Engineer: The target is a DUF4240 domain-containing protein from Snodgrassella: MESPPIWETVYYNIATYWMLISFMTLEPEQQLQYFEYPPLNQNDKDYERPTKNVLRALIISLGGRSFIDDFDDDENVLKKDEQFHKLLDDRDNTVYSYESFMESDYWIELRKAAKVLLDATEVGFYPDIPKPIEFDYLEELVDPPEFWD

The starting design is a 91-residue minibinder: SDEEVMEEIRSILEEHLSEDDVEEAMKLLRKAKNSSTKYHKLLNFVLLNNHAMSAFRKAAIEEGSEDGVLSPDQQKKLNEAMDKALDFILN

Backbone model:
């Protein structure tokens, strides 16, 4: 008997965004523990570095979610959600490098905004973020030429 | 009434879950219902749902499941309780 229950779609959409926002509050060194890395060439110095596509998938997954529409009952949370998305969208292609991810003002301010947003929710850090973390559309991404090294 | 819906949900959960797990679920349900905004209601619903899924998995293991796979009736009760809870929380 295979109709998915109504709760499951609502649960997945909300839980995924809560998980991603929680992930964004982590220090970058902690975030590295959640990415999938190629098993081949484990001695490569890029072994523990997310690819540009992984970082693009993270940003796209965050950008595809918002509390602004159908769930707009908490002005404080929605204001912080809007502020987070403003920072998320204020980007150029430099944000997708490992060096930017670890050290740039873009990612630093985004993590700060995620902390502010998560605190406003009053529900706390998402329990048990999966390893590896799952992103929307990772297999389907085709890098535009400007993402290539 | 609110009390009738809550007792209906409790009754569903009691068929498989321990008294402690049912009481925790009912606390989380009340917190979600009483949350001030739809957003907070839905985040608290996620907490309730996580607890219920964990509690049903534990119940399945206690009934002999090797991997915590729910029986058809356990899955049905989880789904029924969570659908009713979501509707109750949101009206």
């Amino acid at each position: 008997m295979e109709s998915p229950p109504i709760w499951e779609t609502v649960y997945y959409n909300i839980a995924t965004y809560w998980m991603l926002i929680s992930f964004m509050t982590l220090e970058p060194e902690q975030q590295l523990q959640y990415f999938e890395y190629p098993p081949l060439n484990q001695n490569d110095k890029d072994y523990e570095r997310p690819t540009k596509n992984v970082l693009r998938a993270l940003i796209i997954s965050l950008g595809g979610r918002s509390f602004i529409d159908d769930f707009d009952d908490d002005e404080n949370v929605l204001k912080k959600d809007e502020q987070f998305h403003k920072l998320l969208d204020d980007r150029d292609n430099t944000v997708y490098s490992y060096e930017s991810f670890m050290e740039s003002d873009y990612w630093i301010e985004l993590r700060k905004a995620a902390k502010v947003l998560l605190d406003a929710t009053e529900v706390g850090f998402y329990p048990d973020i999966p390893k590896p973390i799952e992103f929307d559309y990772l297999e389907e991404l085709v890098d535009p030429p400007e993402f290539w090294d | 009434s609110d009390e009738e819906v809550m007792e209906e949900i409790r009754s569903i959960l009691e068929e498989h879950l321990s008294e402690d797990d049912v009481e925790e679920a009912m606390k989380l349900l009340r917190k979600a219902k009483n949350s001030s905004t739809k957003y907070h209601k839905l985040l608290n619903f996620v907490l309730l749902n996580n607890h219920a899924m964990s509690a049903f998995r534990k119940a399945a293991i206690e009934e002999g499941s090797e991997d915590g796979v729910l029986s058809p009736d356990q899955q049905k009760k989880l789904n029924e309780a969570m659908d009713k809870a979501l509707d109750f929380i949101l009206n």

How does it sit?

Analyst: All structures and binding effects here are computed, not measured. The binder's helix 3 lays Leu42, Leu43, Phe45, Val46, Leu47, Asn49 and Asn50 along the target's Trp7, Tyr11, Ile14 and Trp18. Binder residues 37 to 40 meet the target around Phe71, Asp74 and Thr121, while helix 4 flanks the target's Trp7. Each step is compared with the reference, the best design so far.

Engineer: Would Tyr39Trp, Met53His and Asn79Trp likely compromise the binder's hold?

Analyst: Yes, they likely would. The old residues touch the target's Phe67, Tyr11 and Trp7, among others. The variant has no reliable placement, so no single swap can be blamed.

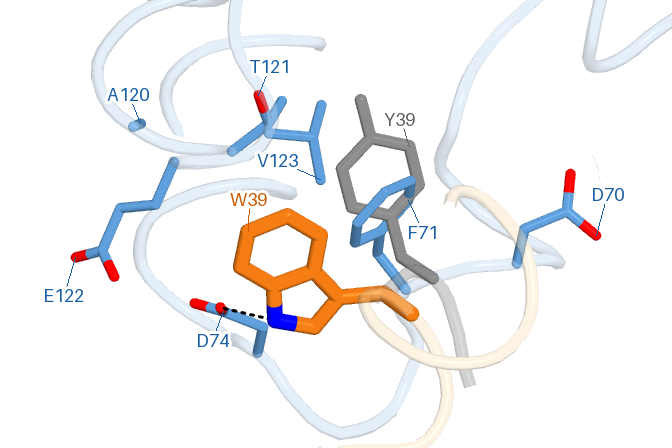
Tyr39Trp near target Phe71, Asp74 and Thr121, with the old side chain gray, the new one orange and target residues blue. Each close-up shows one of several predicted models, with close polar atoms joined by dashes; the text goes by what most predictions agree on, which may be fewer bonds.

Engineer: How do Tyr39Leu, His40Tyr and Asp83Leu change affinity?

Analyst: They probably lower it. In the reference, binder His40 and Asp83 hydrogen-bond to the target's backbone. A leucine side chain cannot, which may matter, though the new contacts are uncertain.

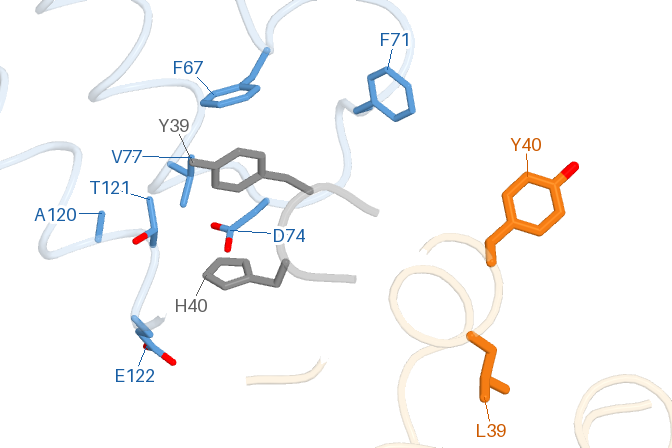
Tyr39Leu and His40Tyr, overlaid on the earlier pose, near target Phe67, Val77 and Thr121.

Engineer: Are His40Arg, Asn79Met and Asp83Trp bad news for binding?

Analyst: Yes, bad news in the prediction. The replaced side chains hydrogen-bond to the target at Thr121, Trp7 and Ile6. Disturbing those bonds is a plausible cost, but no dependable pose confirms it.

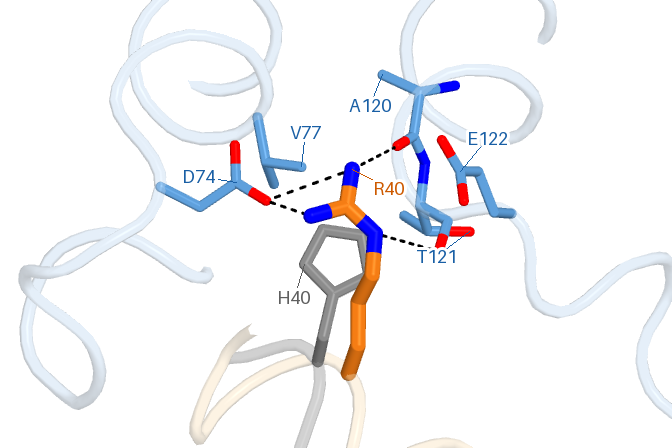
His40Arg near target Asp74, Thr121 and Glu122.

Engineer: Any binding benefit from Leu42Phe with Met53Tyr?

Analyst: None; the pair is a predicted liability. The leucine rests against target Ile14 and Phe71, the methionine against Trp7 and Tyr11. Rigid rings may fit less easily, although their placement is unresolved.

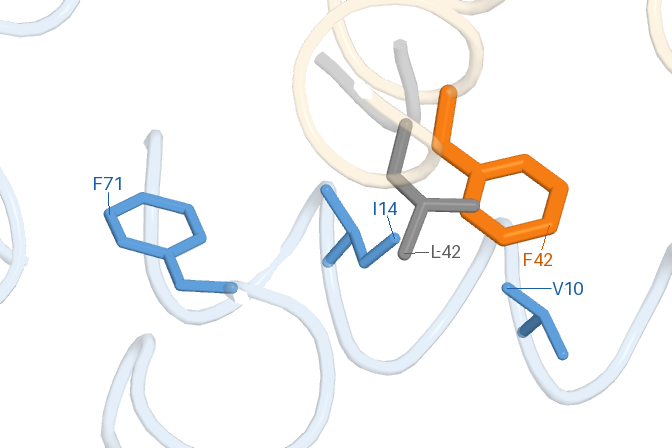
Leu42Phe near target Val10, Ile14 and Phe71.

Engineer: Would Val46Ala and Leu47Lys loosen the hold?

Analyst: Yes, probably. Both original residues touch target Trp18, and the valine also meets Tyr11, Ile14 and Ala15. No clear pose emerges, but less carbon and an added charge would seem ill suited to this nonpolar patch.

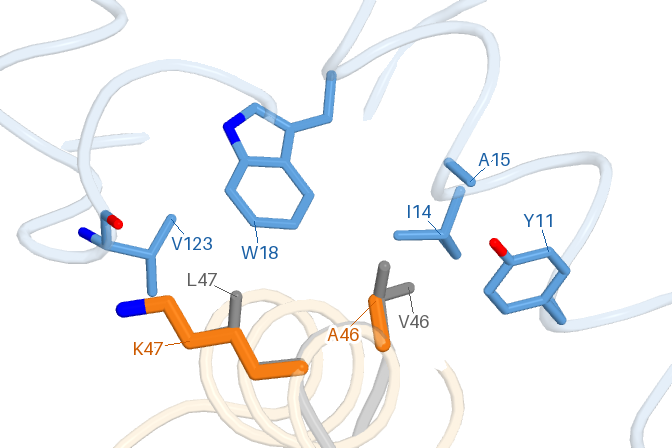
Val46Ala and Leu47Lys, overlaid on the earlier pose, near target Tyr11, Ile14 and Trp18.

Engineer: What does Phe45Arg do to affinity?

Analyst: It probably lowers it. The phenylalanine lies against target Trp7, and this swap alone leaves the binder without a convincing placement. That suggests the spot prefers a nonpolar ring to a flexible, charged chain.

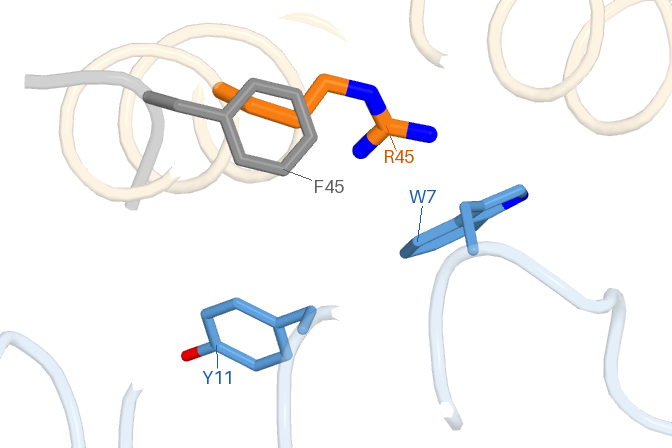
Phe45Arg near target Trp7 and Tyr11.

Engineer: Is combining Lys38Val, Leu47Met and Met82Val bad news?

Analyst: Yes, binding is expected to suffer. The originals touch target Phe71, Trp18 and Trp7, respectively. With no trustworthy pose for the variant, the contacts don't explain the loss.

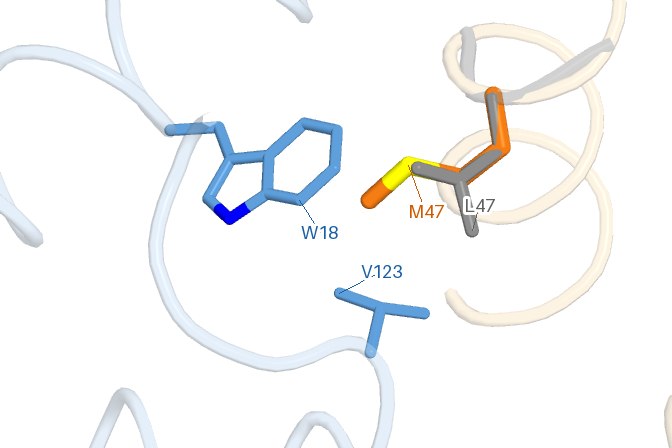
Leu47Met, overlaid on the earlier pose, near target Trp18 and Val123.

Engineer: Any binding benefit from Asn49Val?

Analyst: Yes, a large predicted benefit, and this variant replaces the start as the reference. Valine touches the same target residues as asparagine, Trp7 and Tyr11. Burying a polar amide without a hydrogen-bond partner is costly, so a compact nonpolar group probably suits those rings better. The gain comes even though binder Asp83 loses its hydrogen bonds to the target's backbone.

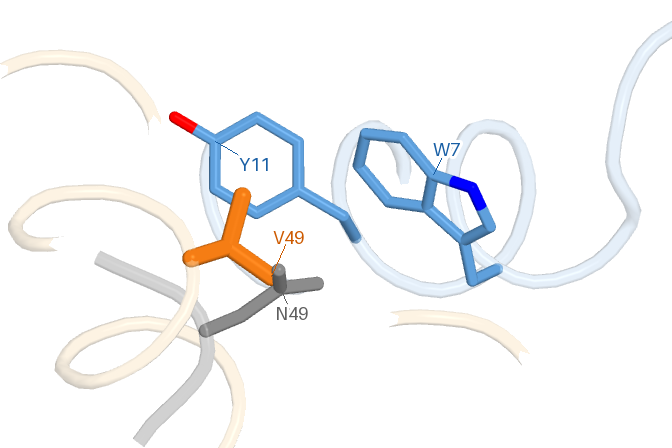
Asn49Val near target Trp7 and Tyr11.

Engineer: Would Leu43Trp and Phe45Trp compromise the hold?

Analyst: Yes, that is likely. Position 43 keeps target Trp18 and Val123 and adds Ile14 and Phe67, while position 45 keeps Trp7 and adds Val10 and Tyr11. However, binder Val46 loses target Ala15, and binder Leu86 loses target Trp7. The bulky rings may broaden their own contact at the expense of the overall fit.

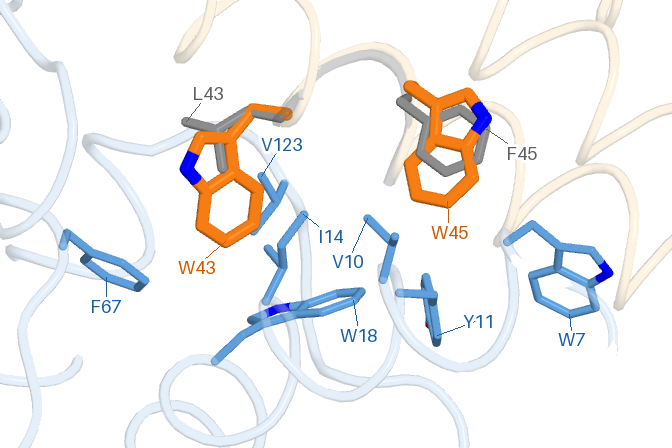
Leu43Trp and Phe45Trp near target Trp7, Ile14 and Trp18, with the old binder overlaid on the new pose.

Engineer: How do Tyr39Val, Leu43Gly and Asn79Asp change affinity?

Analyst: They probably raise it, and all three enter the reference. Valine keeps the tyrosine's contact with target Phe71 and adds Asp74 and Thr121. Aspartate meets target Pro5 and hydrogen-bonds to Trp7, which the asparagine only grazes; a carboxylate is a good partner for an indole NH. Glycine nearly gives up target Trp18 and Val123, while binder Lys38 gains a salt bridge to target Asp72. The credit can't be divided among the swaps.

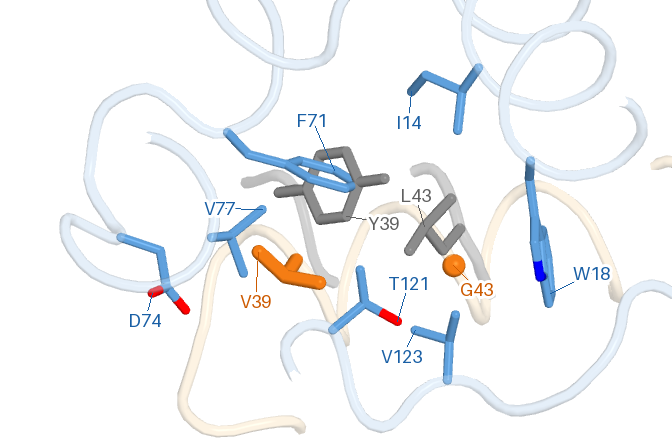
Tyr39Val and Leu43Gly near target Trp18, Phe71, Thr121 and Val123.

Engineer: Are Val49Phe and Leu78Thr bad news for binding?

Analyst: Yes, very bad news, as modelled. Phenylalanine touches target Trp7 and Tyr11 as valine does, but binder Asn50 and Met53 no longer nestle against that tyrosine, hinting at crowding. Threonine also fails to keep the leucine's contact with target Trp7, so either swap could be responsible.

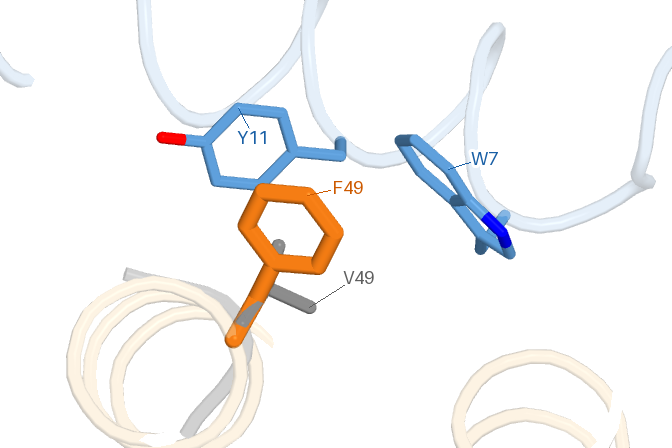
Val49Phe near target Trp7 and Tyr11.

Engineer: Any benefit from Lys38Asn, Leu42His and Gly43Tyr?

Analyst: None; together they are a computed liability. Tyrosine reaches target Trp18 and Val123 more fully than glycine, but asparagine forfeits the salt bridge to target Asp72, and histidine puts a polar ring against target Ile14 and Phe71. These costs may outweigh the added contact.

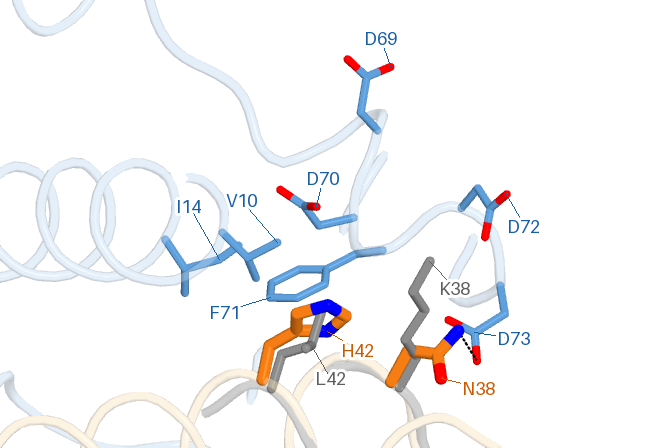
Lys38Asn and Leu42His near target Ile14, Phe71, Asp72 and Asp73.

Engineer: Would Asn50His weaken the hold?

Analyst: Yes, it likely would. Histidine keeps the hydrogen bond to target Tyr11 and also bonds to Tyr126, while binder Lys38 loses its bond to target Asp70 and its contact with Asp73. The contacts offer no clear explanation.

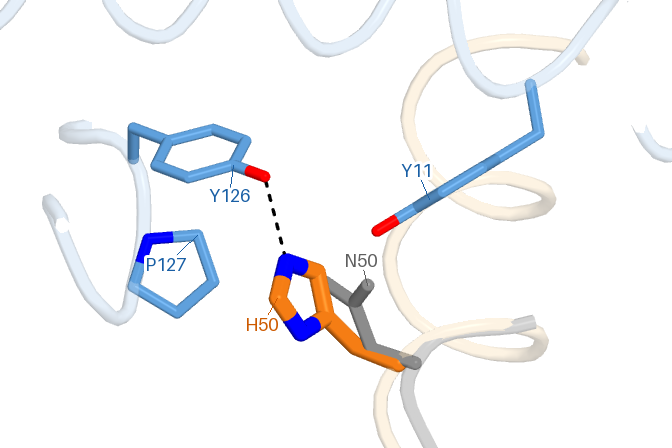
Asn50His near target Tyr11, Tyr126 and Pro127.

Engineer: How do Val39Lys and Gly43Ala affect affinity?

Analyst: They probably raise it, and both join the reference. Lysine retains the valine's contacts, adds salt bridges to target Asp74 and Glu122, and hydrogen-bonds with Asp73 and Thr121. Alanine's methyl meets target Trp18 and Val123, which glycine scarcely reaches. Complementing the acidic loops and filling a small gap could both help, even as binder His40 loses its bond to target Thr121.

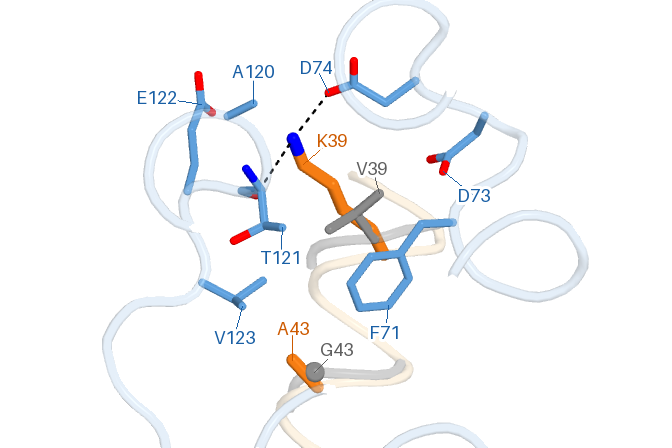
Val39Lys and Gly43Ala near target Asp74, Thr121, Glu122 and Val123.

Engineer: Is Lys39Tyr with Val46Tyr bad news?

Analyst: Yes, predicted binding falls sharply. Position 39 trades its salt bridges for largely nonpolar contacts, including target Ile14 and Phe67. Position 46 leaves target Ile14 and extends to Tyr126 and Pro127. Binder Lys38 loses its salt bridge too, suggesting that the helix sits differently against the acidic loop.

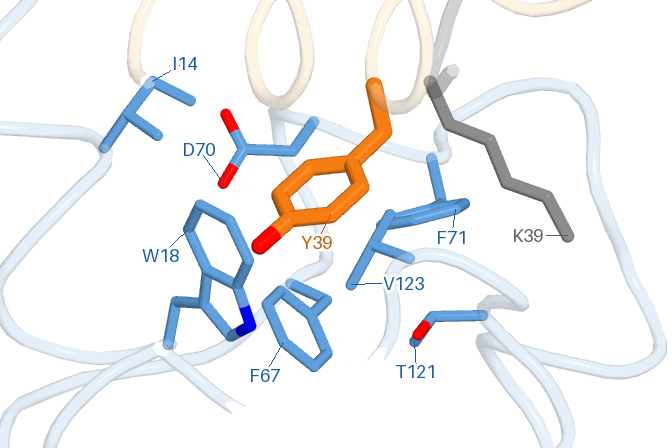
Lys39Tyr near target Ile14, Phe67, Asp70 and Phe71.

Engineer: Any binding benefit from Val46Lys and Asn50Leu?

Analyst: None; they are a severe predicted liability. Lysine brings charge to the valine's nonpolar seat by target Ile14 and Trp18, and leucine cannot reproduce the asparagine's hydrogen bonds to target Tyr11 and Tyr126. Both reasons are inferences, since the variant can't be placed reliably.

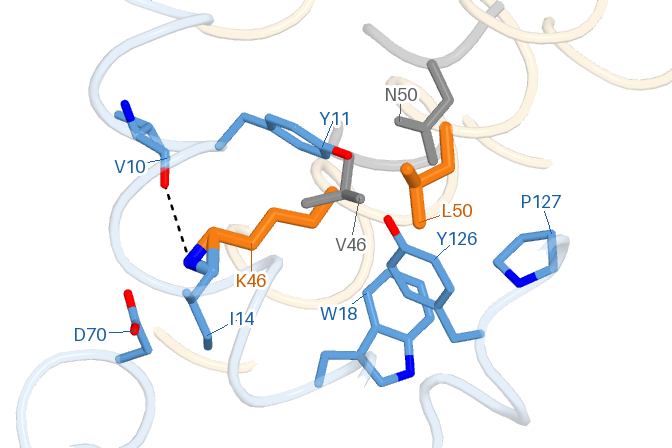
Val46Lys and Asn50Leu near target Tyr11, Ile14, Trp18 and Tyr126.

Engineer: Would Thr37His and Val46Phe compromise the hold?

Analyst: Yes, probably by a lot. Either residue at 37 merely brushes target Asp73. Phenylalanine loses the valine's contact with target Ile14 and reaches Tyr126, and binder Lys38 again loses its salt bridge. Excess bulk at 46 is the likelier cause, though it isn't isolated.

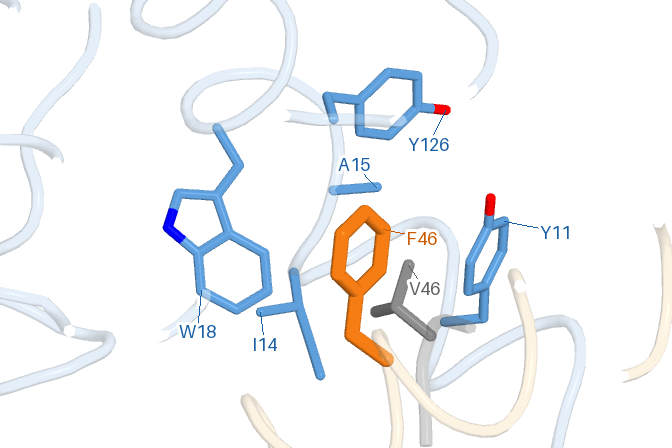
Val46Phe near target Tyr11, Ile14, Trp18 and Tyr126.

Engineer: Which design comes out best overall?

Analyst: The one carrying Tyr39Lys, Leu43Ala, Asn49Val and Asn79Asp, which is predicted to bind far better than the start and has a confidently modelled interface: SDEEVMEEIRSILEEHLSEDDVEEAMKLLRKAKNSSTKKHKLANFVLLVNHAMSAFRKAAIEEGSEDGVLSPDQQKKLDEAMDKALDFILN

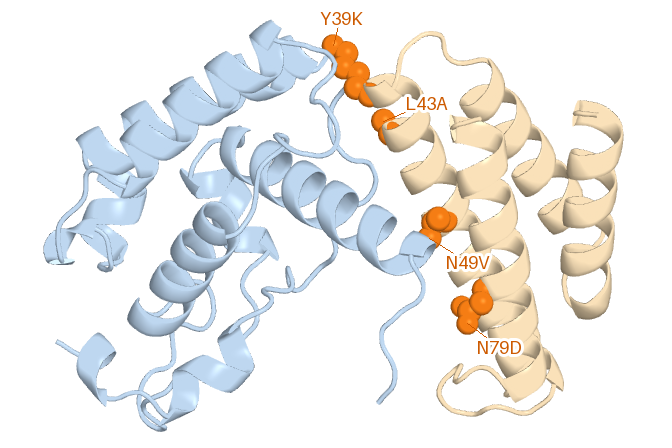
The whole final complex, with the target pale blue, the binder pale orange and side chains that differ from the start as orange spheres.

Engineer: So what does this target want from a binder?

Analyst: The predictions favor compact nonpolar side chains against the target's helical stretch from Trp7 to Trp18. Valine at binder position 49 has the clearest support, alongside valine at 46 and a small residue such as alanine at 43. Binder Leu42, Phe45, Leu47, Met53, Leu78, Met82 and Leu86 complete that hydrophobic face.

Around it, they favor lysines at 38 and 39 facing the target's acidic loops, asparagine at 50 bonding to target Tyr11 and Tyr126, and aspartate at 79 bonding to target Trp7.

They disfavor arginine at 45 and histidine at 50, each tested alone. On the less direct evidence of combined swaps, they also argue against large rings at 43, 46 and 49, positive charge at 46 or 47, and giving up either lysine.